# Mutations in a minibinder against telomere replication protein EST3

The target was telomere replication protein EST3 from [Candida] intermedia.

Target sequence: MVYPIVLLSSWLVKTINDKVEDQQTYLNNIVAKGFINYQGPGKCNIDWTPILRVFKYTNTTAKKEICAILNESSHKILVLFTRECISNFESEYSQRLTSCPVHSLIIIRLANLRFATNSFLRDNFKGIKIELERGTEVVYLEILEIEVFYRTAMRVEARHENKLRFVYGAENYREKFNKENINNDGLKWSILAMNDGMISDEE

Starting binder sequence: MSQEERQGNRQVEFLISIMQRSGISRERAERIRRSLRRVVRRYARRETAEQILERIRRVLRERFGIELRYW

Predicted structure:
Amino acid sequence: MVYPIVLLSSWLVKTINDKVEDQQTYLNNIVAKGFINYQGPGKCNIDWTPILRVFKYTNTTAKKEICAILNESSHKILVLFTRECISNFESEYSQRLTSCPVHSLIIIRLANLRFATNSFLRDNFKGIKIELERGTEVVYLEILEIEVFYRTAMRVEARHENKLRFVYGAENYREKFNKENINNDGLKWSILAMNDGMISDEE
Amino acid sequence: MSQEERQGNRQVEFLISIMQRSGISRERAERIRRSLRRVVRRYARRETAEQILERIRRVLRERFGIELRYW
């Protein structure tokens, strides 16, 4: 009999819900500083391992940061790898960060959670469709430190990928980050529509 | 200790941690740890971390009846 051990758990929505205060006042677009601070097995009181799979690399910013989409077992999230993260990775691994192919597993050791501005989304996630209710704000992981757990280009079953949804559609997320629920005169938040040519490509 | 051996040992500890949270007993987890660390030590100077992890996957399946899955 073969006993399965599952590497990816469902942790993003729960962790956002548990760690982010309901109060809507945020400094410098930071939603949660130190949102992930993982020191390794047995060094933190953490009941989960912050492992994410590379879903897609999307853009490199003018500041030489790398934008991507990462997933756990149930949800996807927008991320940005900071210059510090990239520099430390290249120094430690003697490889470019993007040498971790799509499907690779990485451990997020240190990350903040930040609000994505409309320009950030347009510039870095062009052609990515995210279904949002009116007034829903989008957060992303600002990743400061990672560790490679497993590099692989092995294709993942399409059925599993088709079930992945962005965290932004989860009920607990929407309740926390939907400005309309708090009678706000605030700005309407939206993500730009798909790029016409990208839906038909292997990207 | 080589860089590959350090990385392999970290991978083993992450795997043991996940196994223990999944309900594998401390005694069985310790037997698995010892076996996997032996693999790391034996091959760290000859193989990449990726090759060592594939050997770990095979040992887990063949000796301990454990299959690593993404989902």

All structures and outcomes described here were computed, and none was measured experimentally.

## L to S at position 15, S to A at position 17 and I to V at position 18

The form of the binder with these three first-helix mutations was predicted to grip the target far less tightly than the starting design. Binder L15 had packed against target F149, whereas the small, polar S15 made no stable contact. A17 still met target P41, and V18 gained packing with target I5 and L7. Elsewhere, binder E50 stopped packing against target R151, and binder E54 lost its hydrogen bond to target Y150. Reduced hydrophobic cover of F149 plausibly contributed, although no mutation was tested alone.

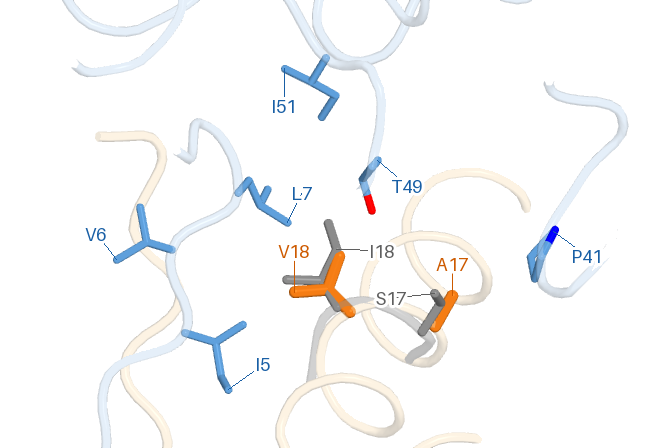
I to V at position 18 and S to A at position 17 near target I5, L7 and P41, with old side chains gray, new ones orange and target residues blue. Only one of the repeated predictions is pictured each time, with dashes for its possible hydrogen bonds; the text goes by what most predictions agree on, which may be fewer bonds.

## E to I at position 54, G to L at position 65 and I to R at position 66

Predicted target engagement fell sharply relative to the starting design, and the variant could not be placed reliably. Binder E54 had hydrogen-bonded to target Y150, G65 had paired with the backbone of target Y3, and I66 had packed against target I5. Losing glycine's flexibility just before the binder's strand, or putting a charge beside I5, may have disrupted the pairing.

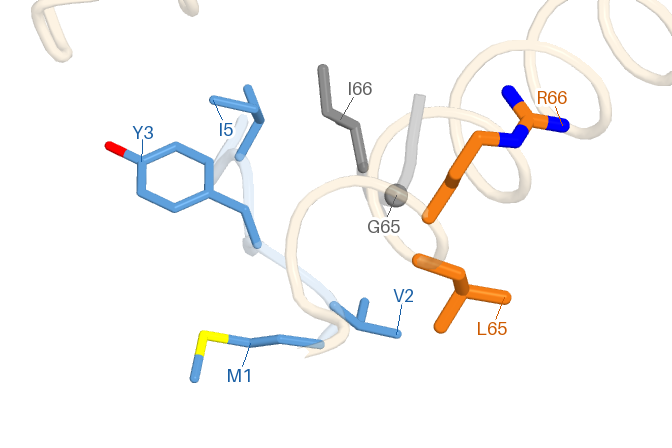
G to L at position 65 and I to R at position 66, overlaid on the earlier pose near target V2, Y3 and I5.

## Q to R at position 7, Y to F at position 70 and W to Q at position 71

According to the structural model, these mutations left binding about unchanged, and the starting design was retained. In the first helix, R7 packed against target Y93, which Q7 had only grazed. In the binder's tail, F70 kept its backbone bond to target L8 and its packing with L105 and Y150, but lacked tyrosine's hydrogen bond to the target H103 backbone. Q71 gave up tryptophan's contacts with target R53 and S73 while hydrogen-bonding to H160. Gains and losses may have cancelled.

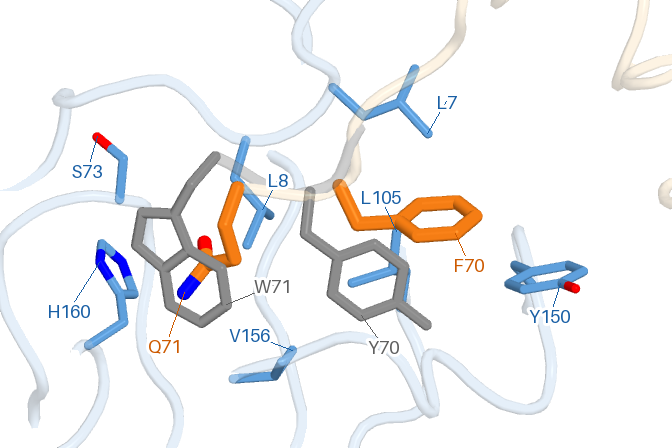
Y to F at position 70 and W to Q at position 71 near target L8, L105, Y150 and H160.

## R to I at position 69 and W to S at position 71

This form of the binder was expected to hold the target much more weakly than the starting design, and it had no dependable pose. R69, in the binder's strand, had packed against target P4 and formed backbone bonds with I5 and L7. Binder W71 had covered target R53, S73, V156 and H160, a surface that serine is too small to span. Either mutation could have been responsible.

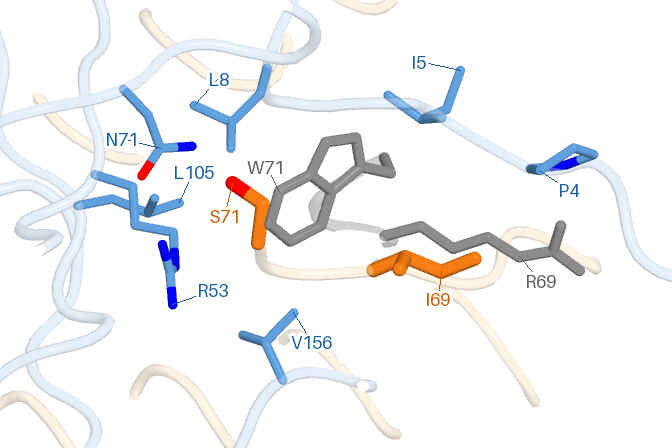
R to I at position 69 and W to S at position 71, overlaid on the earlier pose near target P4, I5, R53 and V156.

## E to D at position 13, R to K at position 61 and R to F at position 69

Modelled engagement was greatly reduced relative to the starting design, again without a reliable placement. The two helical mutations preserved charge at peripheral sites: binder E13 had only brushed target P41, and R61 had no persistent contact. This made the loss of R69, whose backbone paired with target I5 and L7, the likeliest cause, though the contacts did not show why a hydrophobic side chain would be unsuitable.

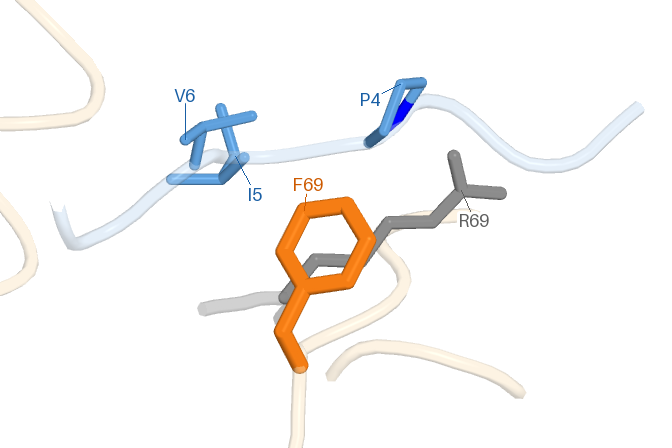
R to F at position 69, overlaid on the earlier pose near target P4, I5 and V6.

## Q to R at position 7, E to Q at position 54 and E to I at position 67

The model indicated increased binding, and this variant became the best design so far. Unlike Q7, binder R7 formed a salt bridge with target E92, hydrogen-bonded to its backbone and packed against Y93. I67 preserved glutamate's packing with target V2 and its backbone bonds to Y3 and I5. Isoleucine favors strands and suits a nonpolar neighbor, so it may have steadied this pairing. Q54 made only marginal contact with target Y150, losing the hydrogen bond, while binder Y70 gained packing with target M154. The individual contributions were not resolved.

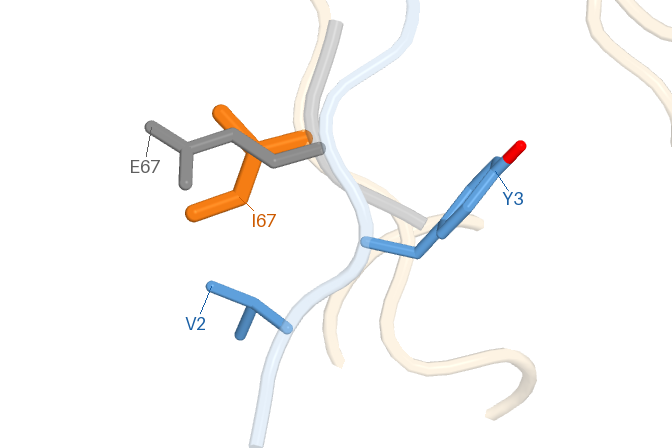
E to I at position 67 near target V2 and Y3.

## Q to R at position 3 and L to Y at position 53

This form was predicted to grip the target more tightly and became the best design so far, carrying R7, Q54 and I67 forward. In the third helix, Y53 packed against target Y150 as leucine had, and neighboring Q54 gained a hydrogen bond to the same residue. The broader aromatic side chain may have seated Y150 better. Binder R3 only skimmed target S91 and E92, although its charge could complement the glutamate. The improvement came despite lost packing between binder R69 and target P4, and between binder Y70 and target M154.

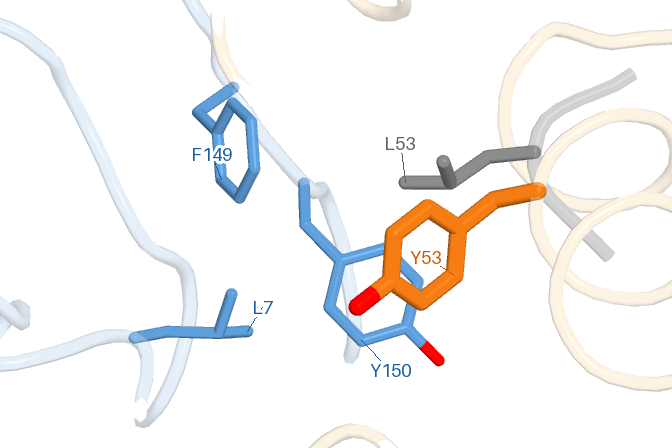
L to Y at position 53 near target L7, F149 and Y150.

## Q to F at position 11 and I to D at position 67

Computed engagement dropped far below that of the best design so far. In the first helix, F11 still packed against target F149 but could not reproduce glutamine's hydrogen bond to its backbone, and binder L15 lost contact with F149. D67 retained the contacts with target V2, Y3 and I5, yet aspartate is a poor strand former. Both mutations were therefore plausible liabilities.

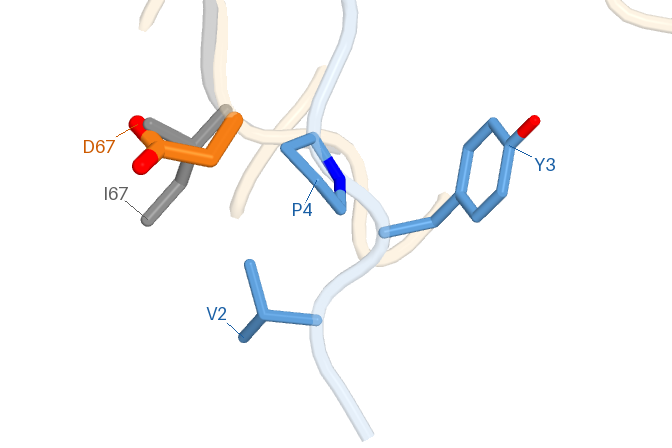
I to D at position 67 near target V2, Y3 and P4.

## S to D at position 17 and R to I at position 69

According to the model, binding decreased greatly from the best design so far, and no trustworthy pose emerged. Binder S17 had rested against target P41, a nonpolar ring that offers a carboxylate no partner. Binder R69 had paired with the backbone of target I5 and L7. Every replacement of R69 had now coincided with loss of the pose, suggesting that its side chain mattered, although other mutations were always present.

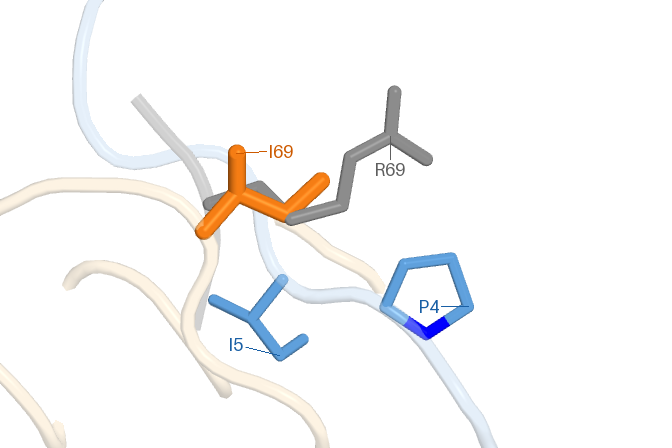
R to I at position 69, overlaid on the earlier pose near target P4 and I5.

## E to N at position 50 and W to T at position 71

This form was predicted to hold the target less tightly than the best design so far. In the third helix, N50 packed against target Y150 and R151 and hydrogen-bonded to the R151 backbone, where E50 had made only glancing contact. T71 kept target L8 and H160 and reached S73, but lost R53 and V156. The smaller tail residue probably cost more than the new helical contacts supplied.

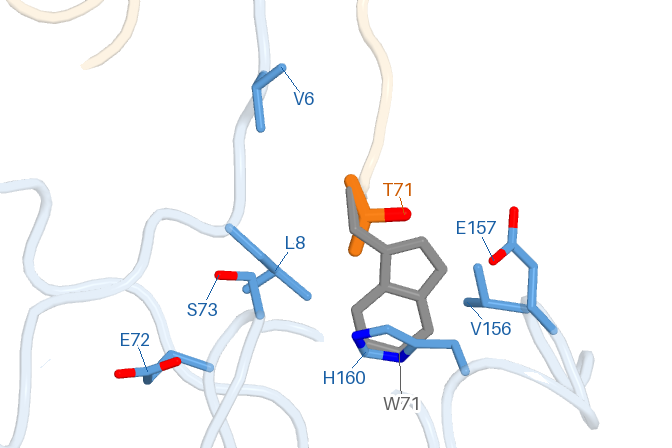
W to T at position 71 near target L8, S73, V156 and H160.

## S to N at position 22 and W to T at position 71

Predicted engagement was much lower than for the best design so far. N22, late in the first helix, kept the backbone hydrogen bond to target Y3 and added packing with I5. T71 touched only target S73, giving up tryptophan's contacts with L8, R53, V156 and H160. Binder L68 also lost target L7, and binder F14 exchanged target E147 for T49. A looser tail and a shifted helix may both have contributed.

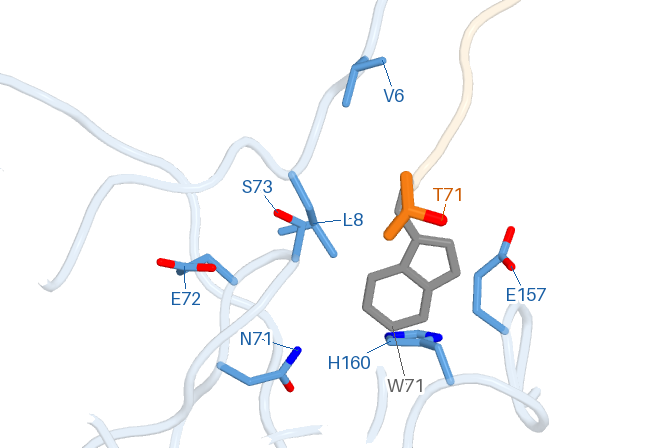
W to T at position 71 near target L8, S73 and H160.

## S to E at position 17 and M to D at position 19

The structural model indicated a large decrease in binding from the best design so far and gave no credible pose. Binder S17 and M19 had packed against target P41 and I5, respectively. Carboxylates are costly to bury against nonpolar side chains, which could account for the result and would agree with the earlier D17 variant.

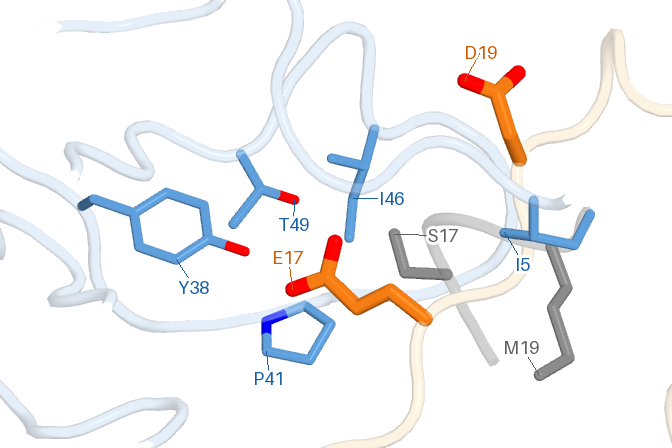
S to E at position 17 and M to D at position 19, overlaid on the earlier pose near target I5, Y38 and P41.

## L to W at position 15 and Y to L at position 70

This form was expected to grip far less tightly than the best design so far. W15 kept target F149 and reached L7, but the hydrogen bond from binder Q11 moved from the backbone of target F149 to V148, suggesting that the bulky ring displaced the helix. L70 retained target L8 and L105 but lost R53, Y150, V156 and the hydrogen bond to H103. New contacts from binder S17 and I18 to target T49 and I51 apparently did not compensate.

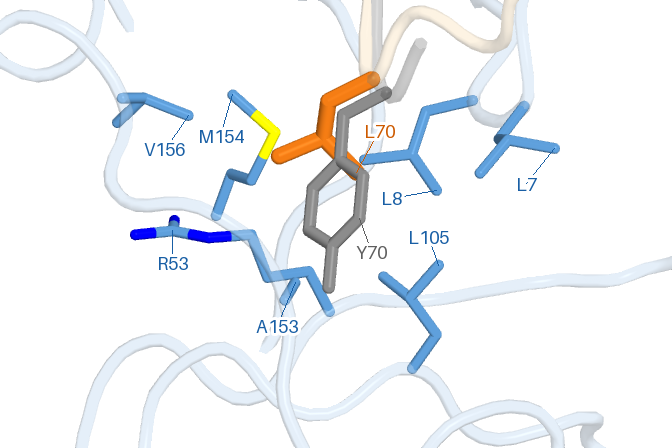
Y to L at position 70 near target L8, R53, L105 and V156.

## Y to L at position 53 and Y to F at position 70

Modelled engagement declined steeply relative to the best design so far. The restored L53 still packed against target Y150. F70 kept target L105 and Y150 and gained M154, but lost packing with L8, R53 and V156, along with the hydrogen bond to H103. Because F70 had earlier appeared in a neutral variant, its cost may depend on the accompanying mutations, and the reversal at position 53 may also have mattered.

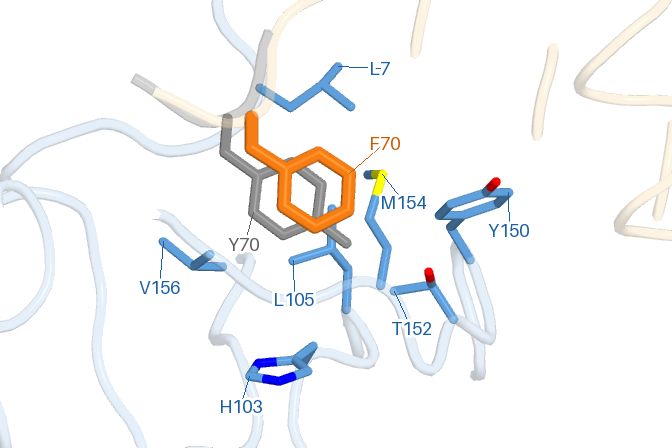
Y to F at position 70 near target H103, L105, Y150 and V156.

## Q to F at position 11, S to N at position 22 and E to N at position 50

According to the model, these mutations greatly weakened binding relative to the best design so far. N22 kept its backbone bond to target Y3 and added packing with Y3 and I5, while N50 packed against target Y150. As before, F11 lacked the hydrogen bond to target F149, and binder L15 lost that residue. The recurrence implicated F11, although N22 had also appeared in a much weaker predicted binder.

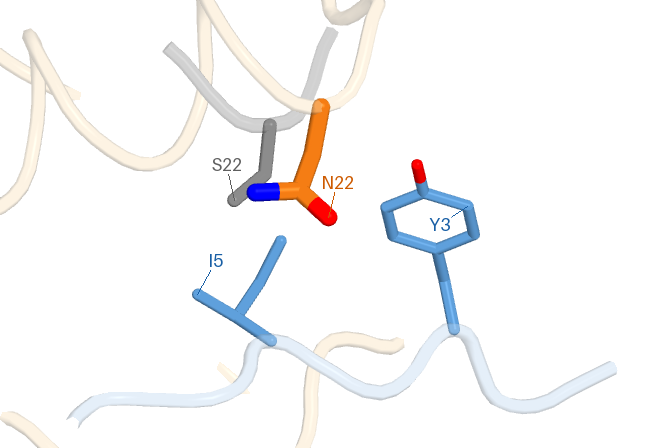
S to N at position 22 near target Y3 and I5.

## Q to R at position 11, Y to L at position 70 and W to G at position 71

This form was predicted to hold the target much less tightly than the best design so far. R11 preserved both the packing and the hydrogen bond with target F149. L70 lost target R53, H103, Y150 and V156 while gaining M154, and G71 merely grazed target V6 and L8. Binder F14 and L68 also shed contacts. Removing both aromatic side chains from the tail was the most plausible cause.

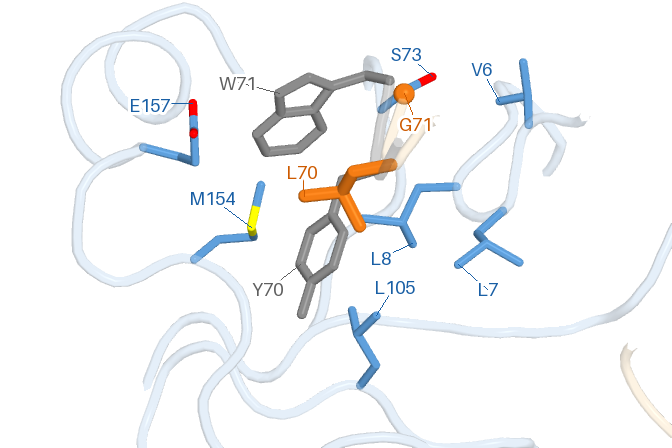
Y to L at position 70 and W to G at position 71 near target V6, L8, L105 and M154.

## Final design and features favored by the predictions

The best design overall carried Q to R at positions 3 and 7, L to Y at position 53, E to Q at position 54 and E to I at position 67. It had a confidently modelled interface and was predicted to bind far better than the starting design.

Final binder sequence: MSREERRGNRQVEFLISIMQRSGISRERAERIRRSLRRVVRRYARRETAEQIYQRIRRVLRERFGIILRYW

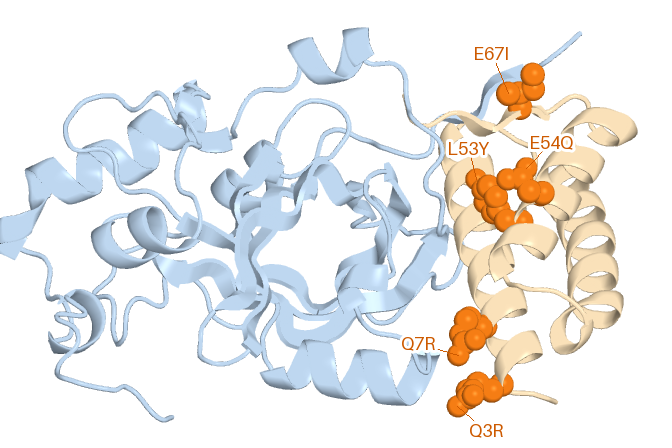
The final complex, with the target pale blue, the binder pale orange and side chains that differ from the start as orange spheres.

The predictions favored a binder segment paired by backbone hydrogen bonds with target Y3, I5 and L7. This segment comprised flexible G65, hydrophobic I66, I67 and L68, and R69. Beyond it, they favored large aromatics: binder Y70 lay against target L105 and Y150 and hydrogen-bonded to the H103 backbone, while W71 covered target L8, R53, V156 and H160.

In the first helix, the favored design paired binder R7 and R10 with target E92 and E147, although R10 also lay near the like-charged target R109. Binder Q11 supplied a hydrogen bond to target F149, against which aromatic F14 and medium-sized L15 packed. Uncharged S17 and M19 met target P41 and I5. In the third helix, aromatic Y53 and polar Q54 engaged target Y150.

Because mutations were always combined, conclusions about single positions remained inferences. The predictions argued against acidic residues at binder positions 17, 19 and 67, phenylalanine at 11, asparagine at 22, much smaller or larger residues at 15, hydrophobic replacements of R69, leucine at 70, and very small side chains at 71.